Designing an antibody against ribosomal protein bS6

A leucine at the very tip of the target chain, just after an aspartate, reaches in between the antibody's heavy and light chains. It belongs to bS6, a protein of the bacterial small ribosomal subunit. All structures and effects described here are computed predictions, not measurements.

The target sequence is MLTEYEMVTLFHPRLDEEGVEQVSQWLQDRIASLGGEDITVIPWGRRKLAYPIQKQLEATYIQIDFKLDGSRVAELTRAMRIHEDIMRQLVVRKQDL

The starting antibody Fv is VH: EVQLQQSGPELVKPGASVKMSCKASGYTSTSDAVNWVKQSHGKSLEWIGRIYSEIEAAFYNQKFKGKATLTVDKSSRTAHMELRSLTSADSALYFCVRRPYGEENSRQYWGQGTTVTVSS VL: DILLTQSPAILSVSPGERVSFSCRASQSVSSHLHWYQQRTNGSPRLVIKYASTLVSGIPSRFSGSGSGTDFTLSINSVESEDIADYYCQQSKADPITFGGGTKLEIK

Predicted structure:
């Protein structure tokens, strides 16, 4: 059975709006290729970081909600780890608050 | 046994800022999501925002963007919220709510609340 | 924003009676609707999650039902410890929103 997840992704601020959309689409395609469904993108925009990440003081935040077989989550996170413009990512089960 | 301790009540003048804290103890998990909730005198509850401690990423209700700033200190397991440019409308009880990442039955933990009173 | 409307504002019942709390969403939240209890001077606590799942440690007299836009919290046989304010909350879409609450009183 598919489990509901939310993914929070911080993109390097060097990406402009088009670059963010391209990496976002790449993530969506990857989720779909792993059998993911009900994929929804929630852009949060550029935001200041509490502490520097990779010497950056800002990042572009995107949330992607989706359903995926839990056994495939590690494959998704491995794919994200190799992408140079993704500074941080977090995949967690959808939560009540 | 998880315990959340929020900082004490604040009595401040209009235009000032306050920074409140929410410290967790007894956690075995290294990561959680911290939500902040405002409760006004009419008992209404409003979600202010959420910060994911592991990635230190904050997300805000648009109504509170510019008003609230969420941060975390991972080493002390303390989350902070700063409210700026205070007015009487900001007088309320403010809760932190922490939820460790984990099993489907993982629990919400609520702090006791921090009262902010903005007086002229 | 998804508006949650709770009714009535106040429920007044005798001990042992069954009570039902209503929450209506302005658009579908699927099953992403949760219920909280807040006693006087206390913090909210989650009692029902995902419309119908009883939270561990909550008495079995509490139950929840509904999907989409119409949701109900029920207490089968009200006890004096159930005197509190009750709130619904949706997590389908940010911003997270709460209903206005229903106060439960016991005669």
């Amino acid at each position: 059975m598919l489990t509901e997840y939310e993914m929070v992704t911080l993109f390097h601020p060097r990406l402009d709006e088009e670059g963010v959309e391209q990496v976002s689409q790449w993530l969506q395609d990857r989720i779909a290729s792993l059998g993911g469904e009900d994929i929804t993108v929630i852009p949060w925009g550029r935001r200041k970081l509490a502490y520097p990440i990779q010497k950056q003081l800002e990042a572009t935040y995107i949330q992607i909600d989706f359903k995926l077989d839990g056994s495939r989550v590690a494959e998704l996170t491995r794919a994200m780890r190799i992408h140079e413009d993704i500074m941080r990512q977090l995949v967690v089960r959808k939560q009540d608050l | 046994e998880v315990q959340l301790q929020q900082s004490g009540p604040e009595l401040v003048k209009p235009g000032a800022s306050v920074k409140m804290s929410c410290k967790a103890s007894g956690y075995t998990s290294t990561s959680d999501a911290v939500n902040w909730v405002k409760q006004s005198h009419g008992k209404s509850l409003e979600w202010i925002g959420r910060i994911y401690s592991e990635i230190e990423a904050a997300f805000y209700n648009q109504k509170f963007k510019g008003k609230a700033t969420l941060t975390v200190d991972k080493s002390s397991r303390t989350a902070h919220m700063e409210l700026r440019s205070l007015t009487s409308a900001d007088s309320a009880l403010y809760f932190c709510v922490r939820r460790p990442y984990g099993e489907e039955n993982s629990r919400q933990y609520w702090g006791q609340g921090t009262t902010v009173t903005v007086s002229s | 924003d998804i508006l949650l409307t709770q009714s009535p504002a106040i429920l007044s019942v005798s001990p042992g009676e069954r009570v039902s709390f209503s929450c209506r969403a302005s658009q579908s939240v699927s099953s992403h609707l949760h219920w909280y209890q807040q006693r006087t001077n206390g913090s909210p606590r989650l009692v029902i999650k995902y419309a119908s799942t009883l939270v561990s440690g909550i008495p079995s007299r509490f139950s929840g039902s509904g999907s989409g836009t119409d949701f109900t919290l029920s207490i089968n046989s009200v006890e004096s410890e159930d005197i509190a304010d009750y709130y619904c909350q949706q997590s389908k879409a940010d911003p997270i929103t709460f209903g206005g609450g229903t106060k439960l009183e016991i005669k």

Numbering runs sequentially along each chain, not by an antibody scheme. The target offers a tail, K94 to L97, and a strand surface that mixes nonpolar V8, I42, W44 and L90 with polar E6, Q63 and R88. Each trial mutates the working design, initially this Fv.

Trial 1 is light-chain D94Y, in CDR-L3, where the aspartate rests against target W44. In silico, it should raise affinity. The tyrosine lies against target I42 and Q63 and hydrogen-bonds to Q63, while heavy-chain Y52 picks up W44. A ring with a polar tip probably suits this mixed patch better than a short acid. D94Y joins the working design.

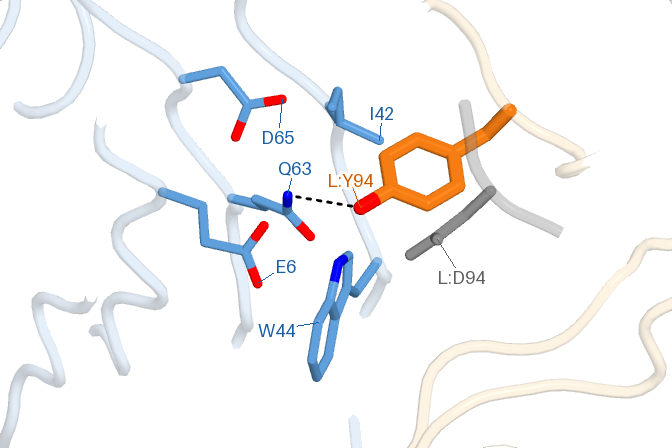
Light-chain D94Y near target I42, W44 and Q63, with the old side chain gray, the new one orange and target residues blue. The close-ups each come from a single predicted structure, whose polar contacts are dashed; the discussion ignores those that don't recur across predictions.

Trial 2 is light-chain S30G, at a CDR-L1 serine with no lasting target contact. The complex is predicted to form about as readily. Glycine makes no contact either, so the interface probably has little to lose here. The serine stays.

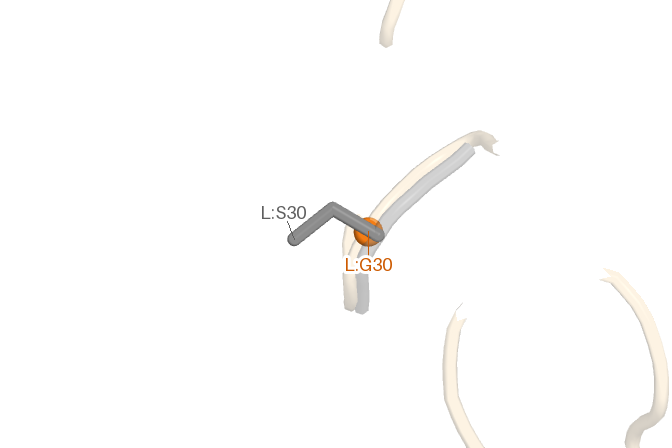
Light-chain S30G, with no target residue close enough to draw.

Trial 3 is heavy-chain V97M, at a CDR-H3 valine touching target L97. The takeaway is that predicted binding holds steady. Methionine keeps the contact, and heavy-chain W110 and light-chain Q89 also meet L97. The pocket seems to accommodate a longer side chain without profiting from it, and valine stays.

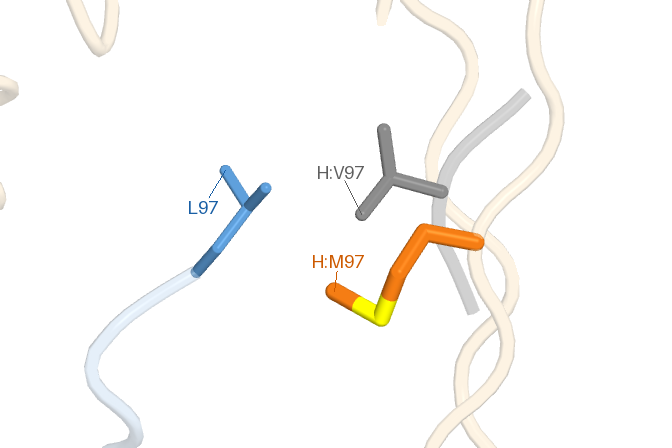
Heavy-chain V97M beside target L97.

Trial 4 is heavy-chain A33V, in CDR-H1, where alanine grazes target Q95. Compared with the working design, it is predicted to enhance affinity. Valine makes no persistent contact in this model, and a salt bridge from heavy-chain E104 to target R93 disappears, so the contacts do not explain the gain. A33V is carried forward.

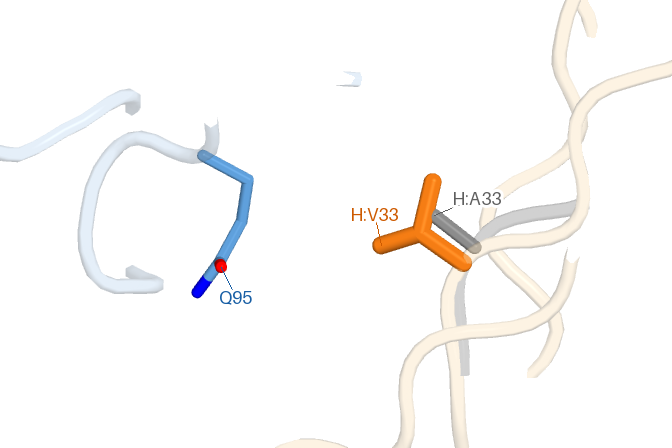
Heavy-chain A33V near target Q95.

Trial 5 combines heavy-chain Y52F/I55D with light-chain Y94P. In CDR-H2, Y52 hydrogen-bonds to target E6 and touches V8, W44 and L90, while I55 sits against V8, R88 and L90. Light-chain Y94 holds target I42 and Q63. When this set is modeled, the complex is strongly destabilized. The side-chain hydrogen bonds to E6 and Q63 vanish, and D55 leaves the nonpolar patch, making only a backbone hydrogen bond to target Y51. A charge probably suits that patch poorly, but no single mutation can be blamed. None is kept.

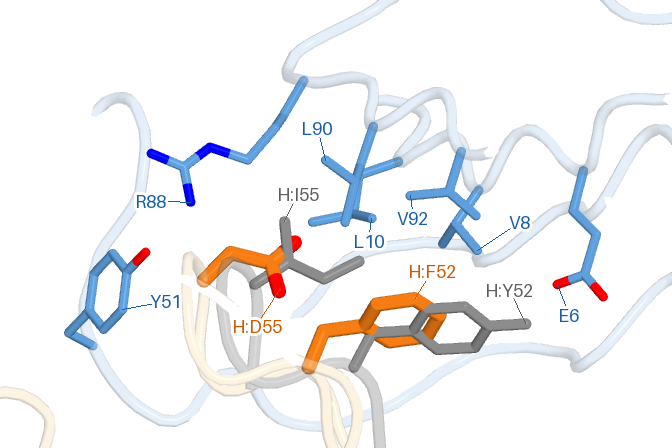
Heavy-chain Y52F/I55D near target E6, V8, Y51, R88 and L90.

Trial 6, light-chain Y94F, removes the hydroxyl that bonds to target Q63. In silico, it should lower affinity. Phenylalanine still touches target I42 and Q63 but cannot make the hydrogen bond, suggesting that the hydroxyl contributes beyond the ring's packing. Tyrosine stays.

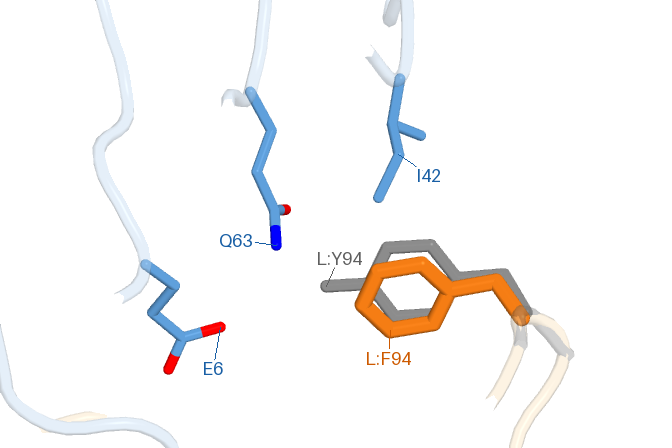
Light-chain Y94F beside target I42 and Q63.

Trial 7 is heavy-chain Y52F/V97R/Y101L. Y52 bonds to target E6, V97 touches target L97, and Y101, in CDR-H3, covers target L90 and V92. The complex is predicted to form about as readily. F52 loses E6 and L101 loses L90. Meanwhile R97 forms a salt bridge with target D96, and heavy-chain R99 switches from D96 to E6. The new pairings may offset the losses, so this does not show that each mutation is harmless alone. The set is dropped.

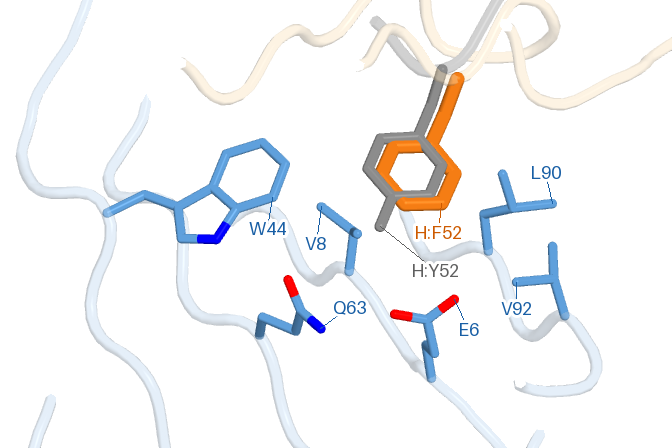
Heavy-chain Y52F among target E6, V8, W44 and L90.

Trial 8, light-chain Y94D, returns the residue touching target I42 and Q63 to aspartate. Here, predicted binding deteriorates sharply. Aspartate only brushes target W44, heavy-chain Y52 loses W44, and heavy-chain R50 loses its salt bridge to target E6. The tyrosine thus appears to support neighboring contacts as well as its own, and it stays.

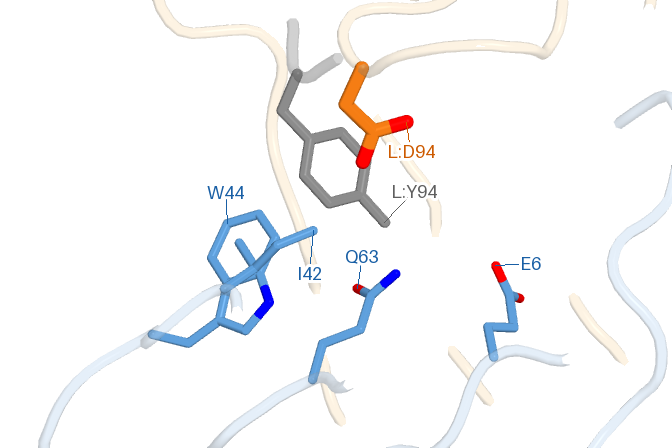
Light-chain Y94D near target E6, I42, W44 and Q63.

Trial 9 is heavy-chain E104P, at a CDR-H3 glutamate that now only skims target R93. It is predicted to preserve affinity. Proline makes no regular contact, and the glutamate was probably too peripheral to matter. The working design is unchanged.

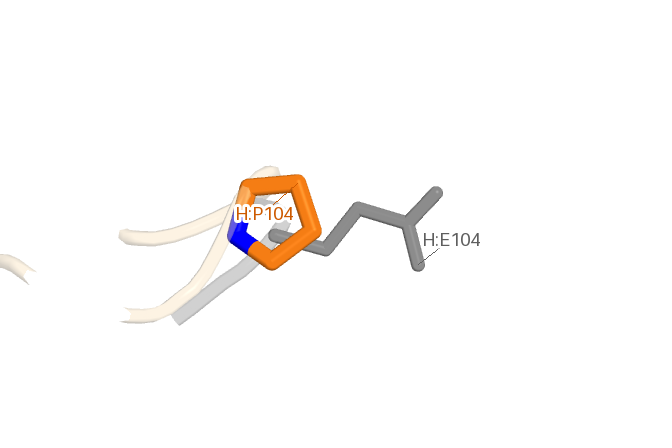
Heavy-chain E104P, with no target residue within drawing range.

Trial 10 is heavy-chain E56F, in CDR-H2, where glutamate leans on target A50 and Y51. When it is modeled, the complex is essentially unaffected. Phenylalanine touches the same residues, so this loop seems indifferent to acid versus aromatic ring. Glutamate stays.

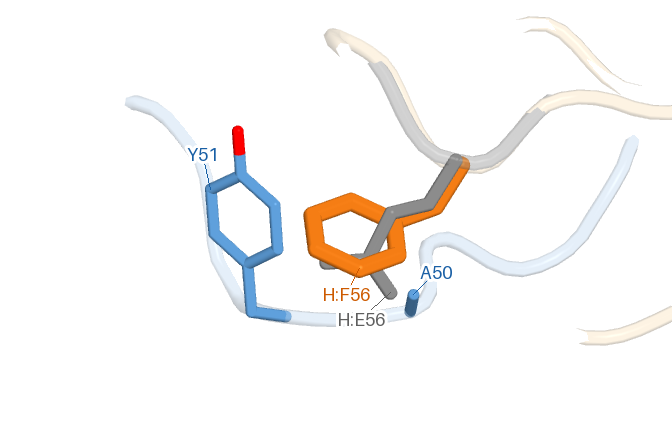
Heavy-chain E56F beside target A50 and Y51.

Trial 11 combines heavy-chain D32E with light-chain H32S/Y94D. D32 has no stable contact, H32 hydrogen-bonds to target E4 and touches K94, and Y94 engages target I42 and Q63. In silico, the set should greatly lower affinity. Neither E32 nor S32 holds the target, and D94 falls back to target W44. Y94D alone produced a large predicted loss, so the cost of losing the histidine cannot be separated out. None is kept.

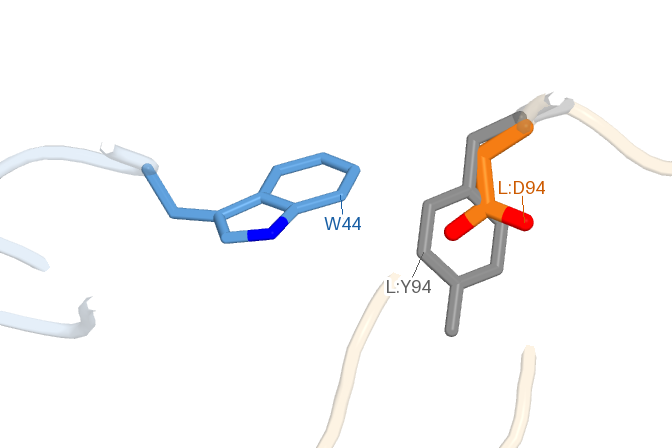
Light-chain Y94D near target W44, with the old binder laid onto the new pose.

Trial 12 combines heavy-chain I55M/Y101L with light-chain Y50T. I55 touches target V8, R88 and L90, Y101 covers L90 and V92, and Y50, in CDR-L2, lightly meets E4 and the tail. The complex is predicted to form less readily. M55 trades target R88 for L10, L101 keeps only V92, and T50 loses touch. Heavy-chain N35 and R99 also lose their bonds to target L97 and D96, respectively. A looser hold on the tail may contribute, though the responsible mutation is unclear. The set is dropped.

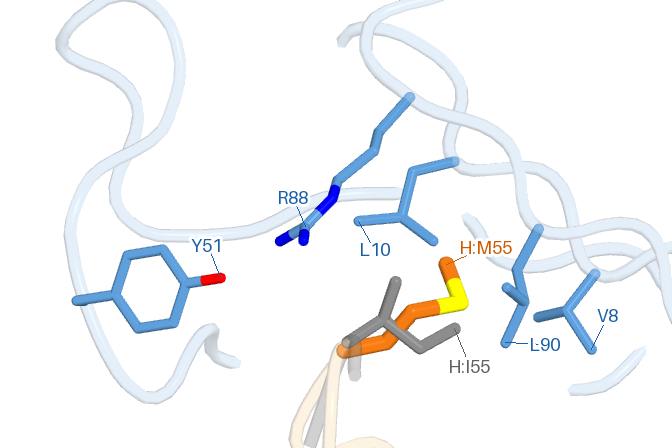
Heavy-chain I55M near target V8, L10, R88 and L90.

Trial 13 is heavy-chain I55T, changing only the isoleucine against target V8, R88 and L90. The result is that predicted binding deteriorates greatly. Threonine keeps R88 and L90 but misses V8, and heavy-chain Y52 loses packing against target E6 and W44. A smaller, more polar side chain probably covers this nonpolar patch inadequately. Isoleucine stays.

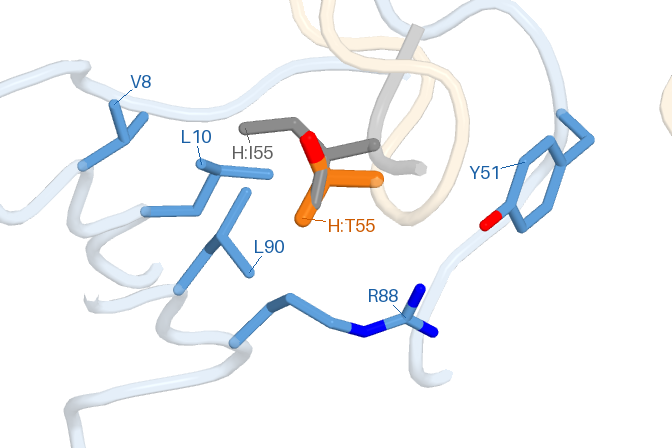
Heavy-chain I55T near target V8, R88 and L90.

Trial 14 is heavy-chain Y101H, at the ring covering target L90 and V92. Against the working design, it is predicted to preserve affinity. Histidine retains only V92, suggesting that this position's contact with L90 is dispensable. The mutation is not adopted.

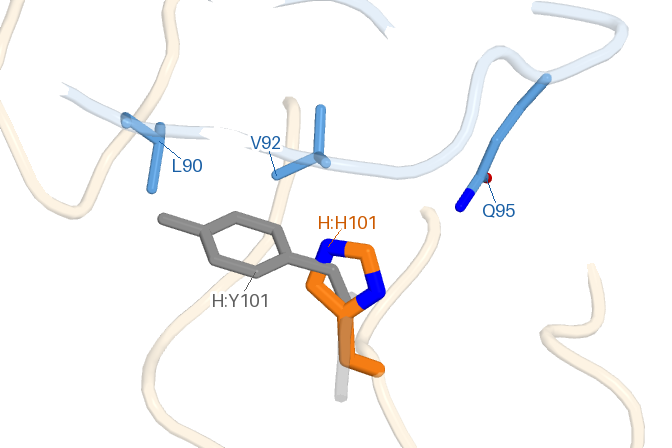
Heavy-chain Y101H near target L90 and V92.

Trial 15 is heavy-chain Q108K, at a CDR-H3 glutamine that hydrogen-bonds to target D96. When it is modeled, the complex is about as stable. Lysine forms a salt bridge with D96, while heavy-chain R99 leaves D96 for target E6. As in trial 7, a new positive charge seems to replace the existing partner of D96 without a net gain. Glutamine stays.

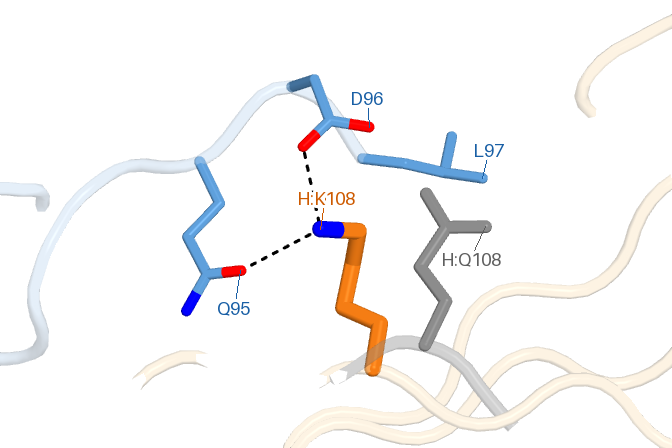
Heavy-chain Q108K beside target Q95, D96 and L97.

Trial 16 combines heavy-chain I55L with light-chain Y50R/V55E. I55 touches target V8, R88 and L90, Y50 grazes E4 and the tail, and V55 has no lasting contact. In silico, the set should raise affinity. Leucine keeps isoleucine's partners, and neither new light-chain residue holds the target. Light-chain S91, however, gains hydrogen bonds to the tail at target K94 and Q95. The benefit may be indirect and cannot be assigned to one mutation. All three are kept.

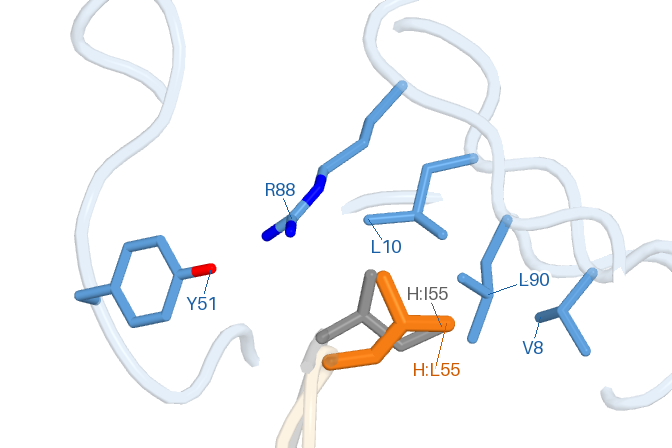
Heavy-chain I55L beside target V8, R88 and L90.

This is the best design overall, carrying heavy-chain A33V/I55L and light-chain Y50R/V55E/D94Y. It is predicted to bind far better than the start, with a confidently modeled interface.

Its sequence is VH: EVQLQQSGPELVKPGASVKMSCKASGYTSTSDVVNWVKQSHGKSLEWIGRIYSELEAAFYNQKFKGKATLTVDKSSRTAHMELRSLTSADSALYFCVRRPYGEENSRQYWGQGTTVTVSS VL: DILLTQSPAILSVSPGERVSFSCRASQSVSSHLHWYQQRTNGSPRLVIKRASTLESGIPSRFSGSGSGTDFTLSINSVESEDIADYYCQQSKAYPITFGGGTKLEIK

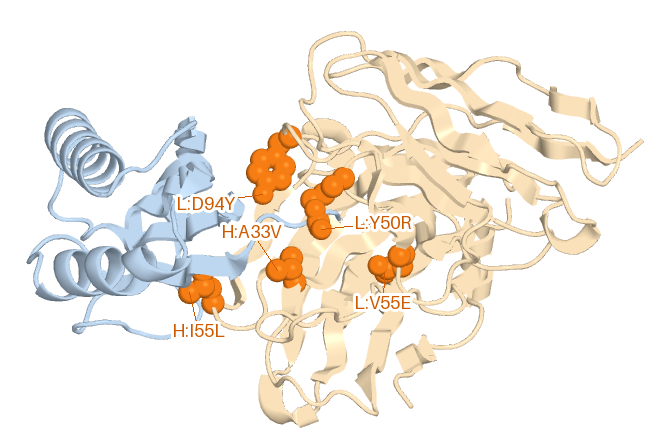
The final complex, with the target pale blue, the binder pale orange and side chains that differ from the start as orange spheres.

On the target's strands, the predictions favor tyrosine at light-chain 94, with its ring against I42 and its hydroxyl bonded to Q63. They favor leucine or isoleucine at heavy-chain 55, covering target V8 and L90. Nearby, heavy-chain R50 and Y52 provide polar partners for target E6. Valine is preferred to alanine at heavy-chain 33, near target Q95, for reasons that remain unclear.

At the tail, the best model surrounds target L97 with nonpolar heavy-chain V97 and W110 and light-chain I96 and F98. Heavy-chain N35 bonds to its backbone, and heavy-chain R99 and Q108 pair with target D96. An extra positive charge near D96 brings no predicted gain, nor do the substitutions tried at light-chain 30 or heavy-chain 56, 101 and 104. Above all, the predictions argue against replacing light-chain Y94 with aspartate, removing its hydroxyl, or putting a small polar residue at heavy-chain 55.